Antibody mutations at a helical face of an Actinomycetes stress protein

An arginine on a helix of the target, a stress protein from Actinomycetes, lies where the heavy chain (HC) and light chain (LC) of an antibody Fv both reach its surface. Nothing here is measured in a lab: the structures are computed, and so is every effect on binding.

The target sequence is: MIRNVVVGRVREGVPAEAIERGLQALRDLTVDGVDFRLVAGLDLGLREGGASFAITGDFVDEDAYRTYDLDAEHNRIRAEMFAPISEIILRVQFRLPD

The starting antibody is: VH: EVQLQQSGPELVKPGASVKMSCKASGYSLNNKDMHWVKQKPGQGLEWIGYIDLETGDIKYNEKFKGKATLTSDKSSSTAYMELSSLTSEDSAVYYCARQYVMRYWGQGTLVTVSA VL: DIVMTQSPATLSVTPGDRVSLSCRASQSVISYLHWYRQKSHESPRLLIKYARLLHSGIPSRFSGSGSGSDFTLSINSVEPEDVGVYYCQNTLSFPFTFGSGTKLEIK

Co-folded model of the target and the binder:
């Protein structure tokens, strides 16, 4: 099982509401032929200097992740809802223990 | 495919209450929100609120607080809406819909308030 | 509440016409604006999501444009089955308000 982790920081002045709606668009997303568990949220501010949001996605294998990553709706959400508001977006994919 | 089946039409008297249901079938892994929408005959659409079938979290349109009560049964994937103190203004078709972007809609429940 | 204003209220067209339906928000909704069509005696059907994304299964003659507070739904070449009422909806801020609708008719 592969976990995709996305951590982003938005530009100053971006309202939390705009971030949350982008996260909700990803929660609403389905990708044909791919089951995935997605969890996303705003940073809680428990520590100074943190990011703005995080997204995790769990995929059965690398092919499932690649199908998700190439999905047209997913990529429009990324390009239209996250890229314009974000200063930094970092991604990592790692293998979960069986 | 997600499908939403709503309870049948209701004919009720002013001052009464009515409770309708919306049963979800099919599967969405990452979103369990059920939204409710009102449409008076020949008129537009009005968002009532939502309930999360997984967590029970609720958000109401302020206009419908005190009129509508949203509940759910997680085990049966069923959402309920109760309308209280009915007047002729409550005569409408009531839809359930899934997700913030309402991709999946029920067939509607007609409520008629008549003396 | 964000007020969604649609125009025109009614649009009468000939099959094959290109049409544009307007939706204005009383304040910016960014791109959290969706379009639905409701045929007579049917539930609404999602057409366009997030201002510009065509929903799966919707014919390519439909398109959406705009951002912020001014949005347009376009039908490149109207077909008889496109008759119905078209609604826009805000999902940036609660309550998730709908516009009053544009009724599309065939002459």

Numbering runs sequentially along each chain. Every design is built on and compared with the reference, the best design up to that point.

LC Arg52, in CDR-L2, forms a salt bridge with target Glu80. What is the likely effect of changing it to Ser? A large predicted loss, with no reliable bound structure. Ser cannot keep the salt bridge, and in this setting apparently nothing compensates.

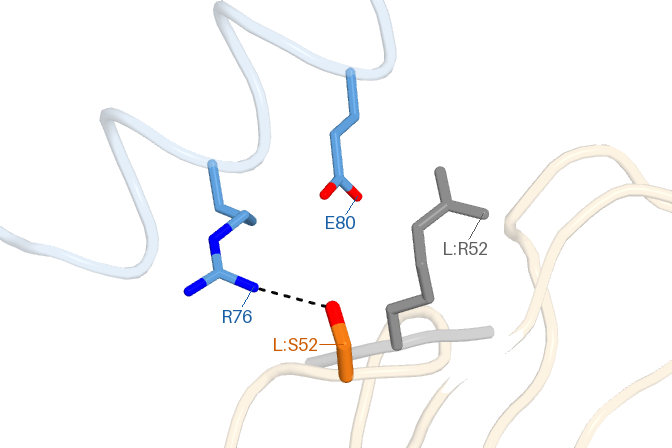
LC Arg52 to Ser near target Arg76 and Glu80, with the old side chain gray, the new one orange and the target blue. Only one of the repeated predictions is pictured each time, with dashes for its possible hydrogen bonds; the description keeps to bonds found in a majority of the models.

HC Val101, in CDR-H3, only grazes target Asp28. Is predicted binding diminished by Val101 to Thr? No, it is enhanced, and this design becomes the reference. Thr makes just as little contact, but its surroundings shift. HC Asn31 trades a hydrogen bond with target Asp28 for one with the Arg27 backbone, and HC Arg103 trades its salt bridge with target Glu73 for a hydrogen bond to Thr30. The benefit is probably indirect.

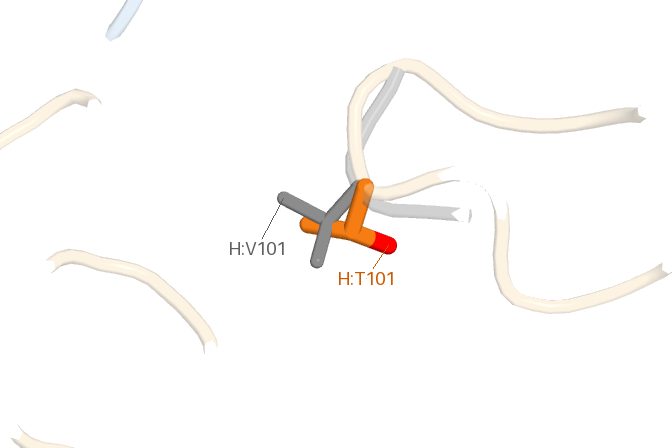
HC Val101 to Thr, with no target residue close enough to draw.

LC Leu53 rests against target Arg76. Does the Leu53 to Phe design hold on as well in the model? No, far less well, and its placement is uncertain. The contacts offer no explanation.

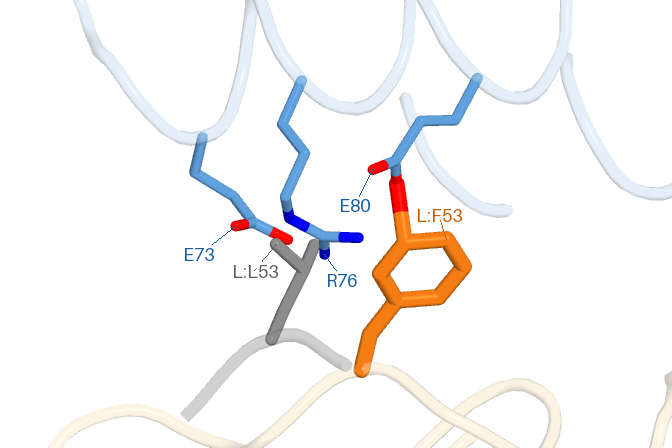
LC Leu53 to Phe near target Glu73, Arg76 and Glu80.

LC Leu92, in CDR-L3, hydrogen-bonds through its backbone to target Arg21. Is Leu92 to Thr predicted to bind less well than the reference? Yes, much less well, with no dependable pose. Thr has the same backbone atoms, so the side chain may matter for shaping the loop.

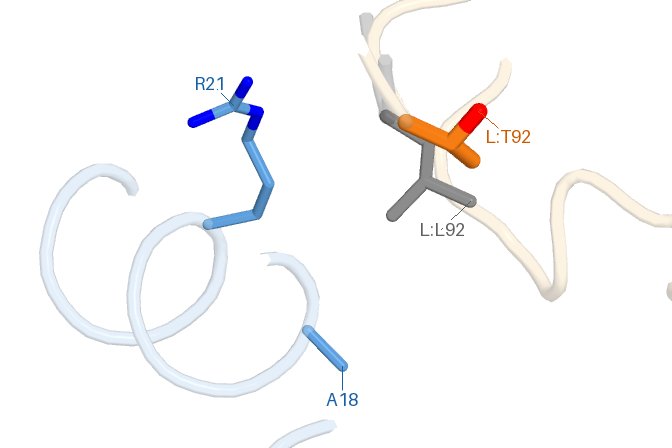
LC Leu92 to Thr, laid onto the earlier pose, near target Ala18 and Arg21.

The next design pairs HC Asn30 to Arg with LC Arg52 to Tyr. Asn30 lies against target Arg27, Arg37 and Leu38 and hydrogen-bonds to the backbone of Phe36 and Leu38, while Arg52 pairs with target Glu80. Is it fair to say the pair outperforms the reference in prediction? No, it falls far short, and no convincing complex forms. An arginine placed among target arginines could be repelled, but neither mutation can be blamed alone.

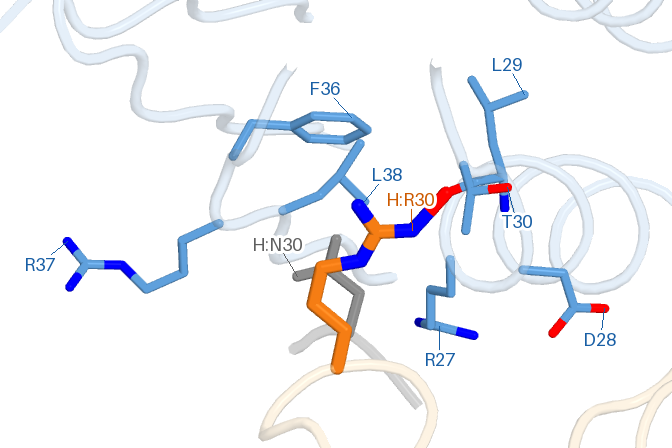
HC Asn30 to Arg near target Arg27, Phe36, Arg37 and Leu38.

LC Tyr32, in CDR-L1, packs against target Arg21 and Met81 and hydrogen-bonds to the Gly22 backbone. What is the likely effect of Tyr32 to Thr? A large loss in predicted binding. Thr touches only Arg21, and LC Phe94 loses its contact with that residue. The short side chain presumably cannot span the gap between the target's helices.

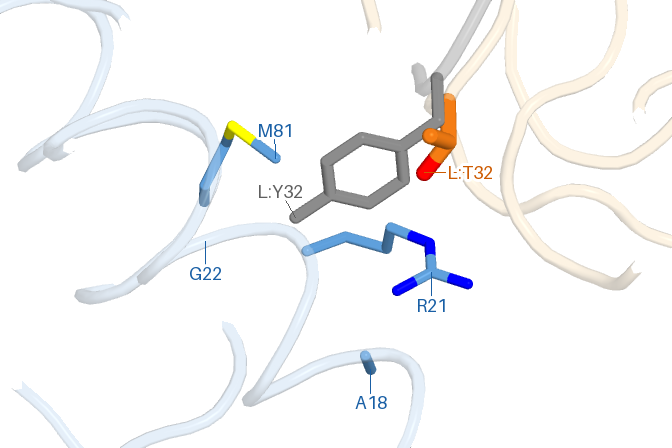
LC Tyr32 to Thr near target Arg21, Gly22 and Met81.

LC Leu53 to Phe now comes with LC Ser93 to Leu. Leu53 touches target Arg76, and Ser93 hydrogen-bonds to target Glu17. Is modelled binding diminished? No, it is enhanced, and both mutations enter the reference. Phe53 spreads along a target helix over Glu73, Arg76, Ile77 and Glu80, while LC Leu93 and Leu92 pack against target Glu17. Since Phe53 alone fares badly, Leu93 makes the difference, perhaps by steadying a pose that suits the ring. Leu93 is not tested by itself.

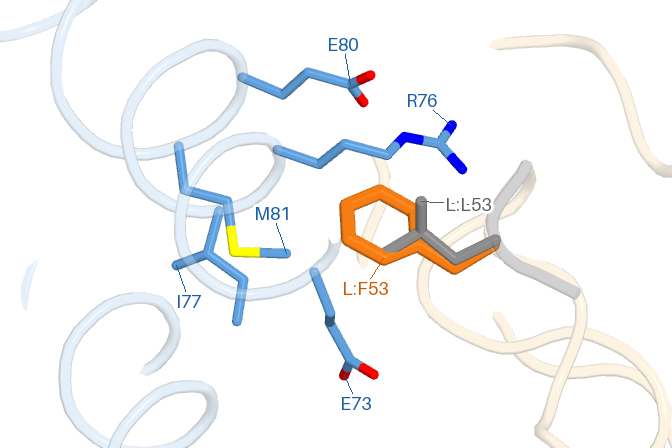
LC Leu53 to Phe near target Glu73, Arg76, Ile77, Glu80 and Met81.

HC Asp33, in CDR-H1, sits close to the like charge of target Asp28. Is Asp33 to His expected to hold on as well? No, far less well, and the model cannot place it reliably. Removing an apparent repulsion does not help, so Asp33 may have a structural role that its target contacts do not reveal.

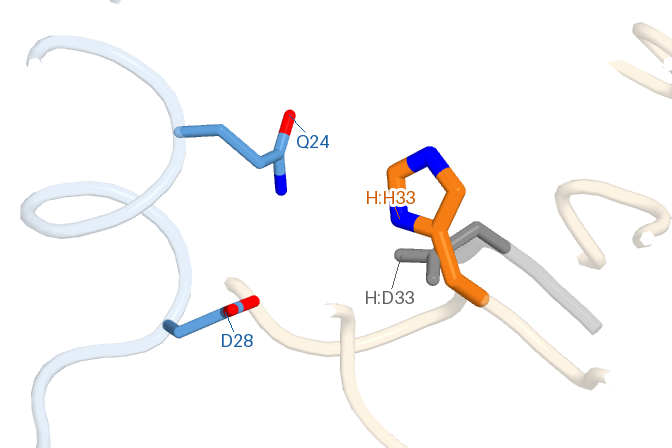
HC Asp33 to His near target Gln24 and Asp28.

HC Gln99, in CDR-H3, leans on target Asp28. Does Gln99 to Thr bind less well in the model? Yes, by a wide margin, leaving the pose unresolved. The shorter, branched Thr may fail to reach Asp28 or may disturb the loop.

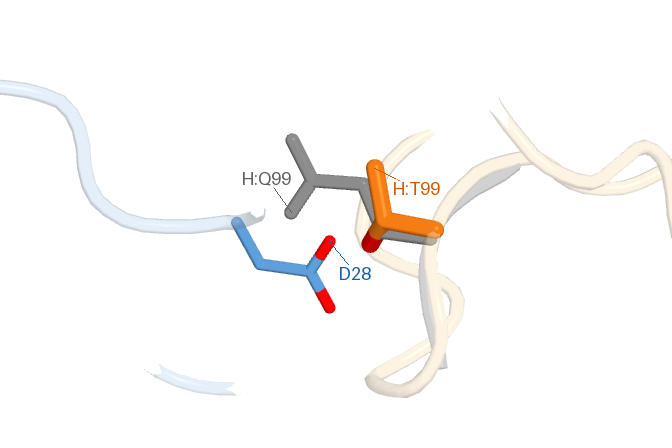
HC Gln99 to Thr, laid onto the earlier pose, near target Asp28.

LC Phe53 covers target Glu73, Arg76, Ile77 and Glu80. Is Phe53 to Tyr predicted to outperform the reference? No, it underperforms badly. Tyr gains a hydrogen bond to Glu80 but stops packing on Glu73 and Ile77, and HC Asn31, HC Arg103 and LC Tyr32 lose hydrogen bonds to the target. Accommodating the hydroxyl seems to shift the ring and the wider interface.

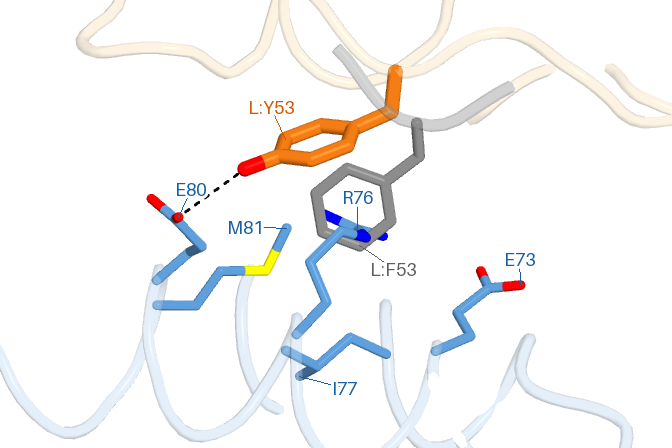
LC Phe53 to Tyr near target Glu73, Arg76, Ile77 and Glu80.

LC Arg52 still pairs with target Glu80, but now also lies near the like charge of target Arg76. What is the likely effect of Arg52 to Ser on this reference? A predicted gain, and Ser52 is carried forward. Both its side chain and its backbone hydrogen-bond to Arg76, and the repulsion is gone. The same mutation is costly in the starting antibody, so the intervening mutations, possibly the neighboring LC Phe53, appear to make the salt bridge dispensable.

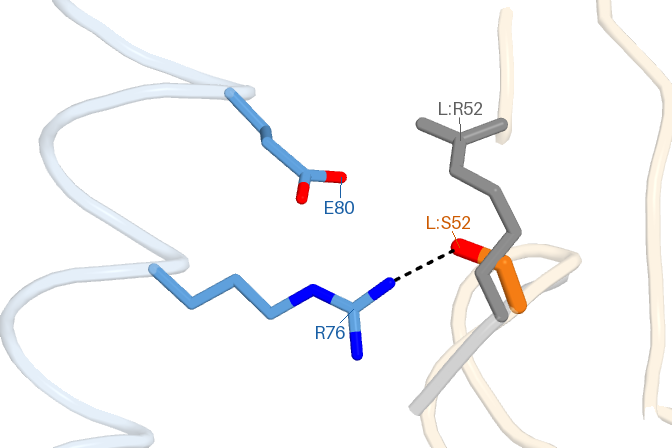
LC Arg52 to Ser near target Arg76 and Glu80.

HC Asp33, beside target Asp28, becomes Thr, while LC Leu93, packed on target Glu17, becomes Gln. Is computed binding diminished? Yes, greatly. Gln93 keeps the packing and adds a hydrogen bond to Glu17, but Thr33 makes no lasting target contact. HC Asn30 slips off target Arg27, and HC Tyr100 off target Arg21. Either mutation could be responsible.

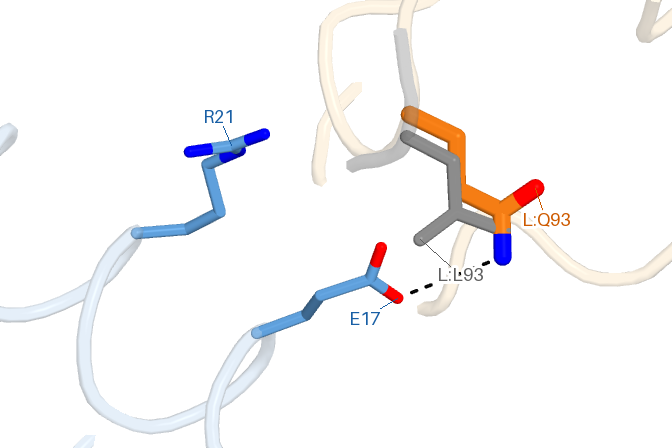
LC Leu93 to Gln near target Glu17 and Arg21.

LC Tyr32 hydrogen-bonds to the backbone of target Ala18 and Gly22 and packs against Arg21 and Met81. Does Tyr32 to Phe hold on as well in prediction? No, far less well, with no trustworthy pose. Only the hydroxyl is removed, which suggests that those backbone hydrogen bonds matter and a ring alone is insufficient.

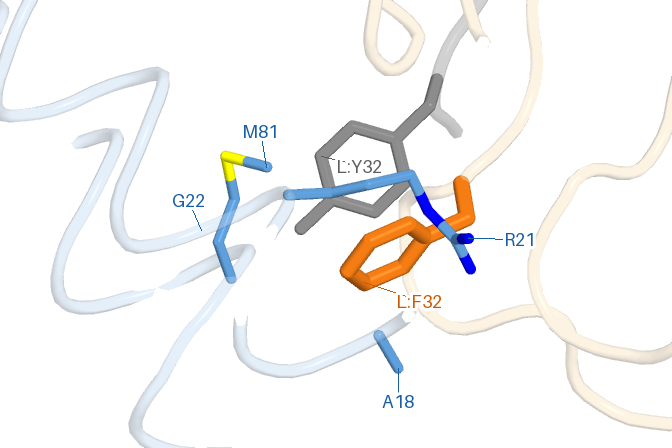
LC Tyr32 to Phe near target Ala18, Arg21, Gly22 and Met81.

HC Asp33 remains next to target Asp28. Is Asp33 to Phe expected to bind less well? Yes, much less well, and no clear binding mode emerges. Bulk might hinder Phe and His, but the design with the small Thr also loses, hinting that Asp itself is useful.

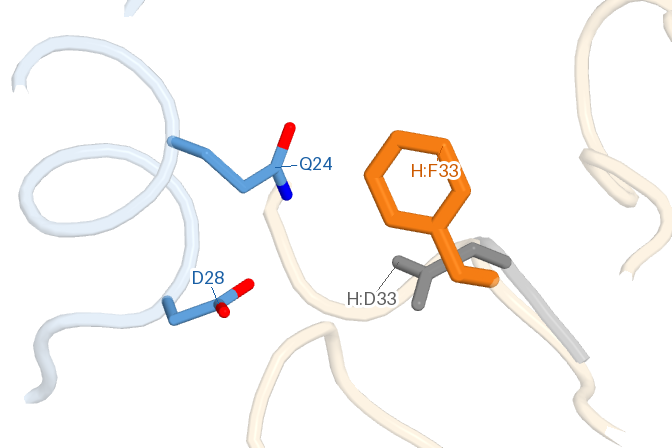
HC Asp33 to Phe, laid onto the earlier pose, near target Gln24 and Asp28.

HC Leu29, in CDR-H1, packs against target Phe36 and Arg37. Does Leu29 to Ser outperform the reference in the model? No, it plainly underperforms. Ser hydrogen-bonds to the target Arg27 backbone instead, and HC Asn31 and Gln99 gain hydrogen bonds to target Asp28, but HC Tyr100 leaves target Arg21. The new polar contacts apparently do not repay the lost packing.

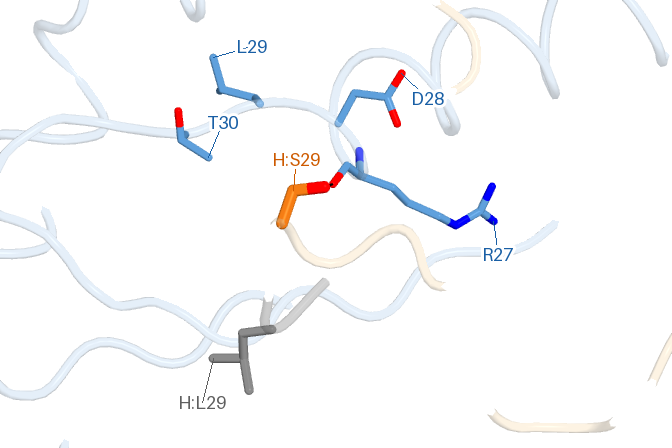
HC Leu29 to Ser, with the old binder laid onto the new pose, near target Arg27, Asp28 and Thr30.

HC Thr101 hardly meets target Asp28. What is the likely effect of Thr101 to Ser? No real change in predicted binding, so Thr stays. Ser is equally peripheral, although HC Gln99 gains a hydrogen bond to the target Asp28 backbone. The methyl group of Thr seems to matter little.

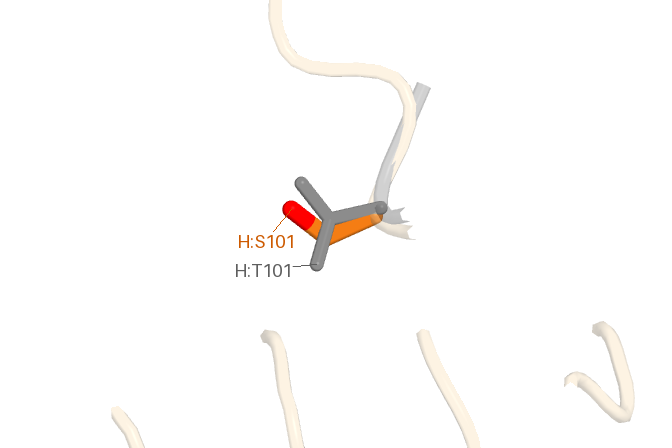
HC Thr101 to Ser, with no target residue near enough to show.

HC Leu29 to Trp is combined with LC Leu92 to Tyr. Leu29 touches target Phe36 and Arg37, while Leu92 packs on target Glu17 and hydrogen-bonds through its backbone to Arg21. Is predicted binding diminished? Yes, severely, and the complex has no settled arrangement. Either large ring might crowd its site, but their effects cannot be separated.

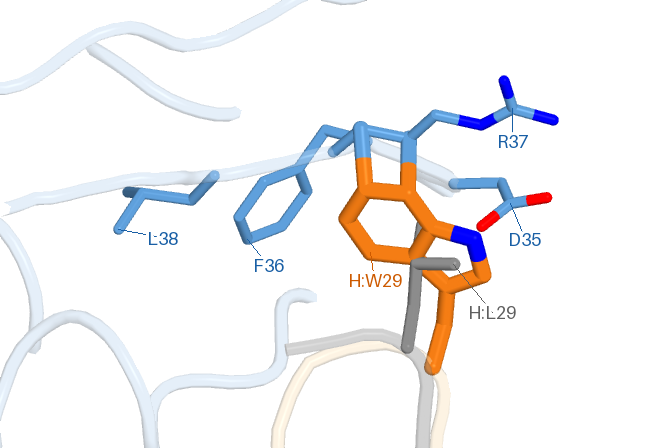
HC Leu29 to Trp near target Phe36, Arg37 and Leu38.

The best design carries HC Val101 to Thr and LC Arg52 to Ser, Leu53 to Phe and Ser93 to Leu. Its interface is modelled with confidence, and it is predicted to bind far better than the start.

Its sequence is: VH: EVQLQQSGPELVKPGASVKMSCKASGYSLNNKDMHWVKQKPGQGLEWIGYIDLETGDIKYNEKFKGKATLTSDKSSSTAYMELSSLTSEDSAVYYCARQYTMRYWGQGTLVTVSA VL: DIVMTQSPATLSVTPGDRVSLSCRASQSVISYLHWYRQKSHESPRLLIKYASFLHSGIPSRFSGSGSGSDFTLSINSVEPEDVGVYYCQNTLLFPFTFGSGTKLEIK

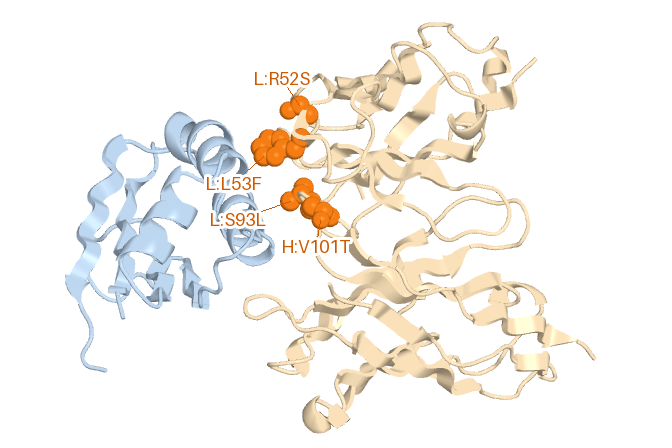
The whole final complex, with the target pale blue, the antibody pale orange and the side chains that differ from the start as orange spheres.

Around target Arg21, the predictions favor Tyr at LC 32, offering both a ring and a hydroxyl, and Leu at LC 92 and 93 against target Glu17. Along the target helix from Glu73 to Met81, they favor Phe at LC 53, provided Leu93 accompanies it. In that improved setting, a small polar Ser at LC 52 suits target Arg76 better than Arg does.

On the HC side, the predictions favor Leu29 and Asn30 against target Phe36 to Leu38, Gln99 against target Asp28, and a small hydroxyl-bearing residue at position 101. HC Asp33 is best kept despite the nearby like charge. They disfavor removing the hydroxyl of LC Tyr32, adding one to LC Phe53, shortening LC Leu92 or HC Gln99, and trading the packing of HC Leu29 for hydrogen bonds.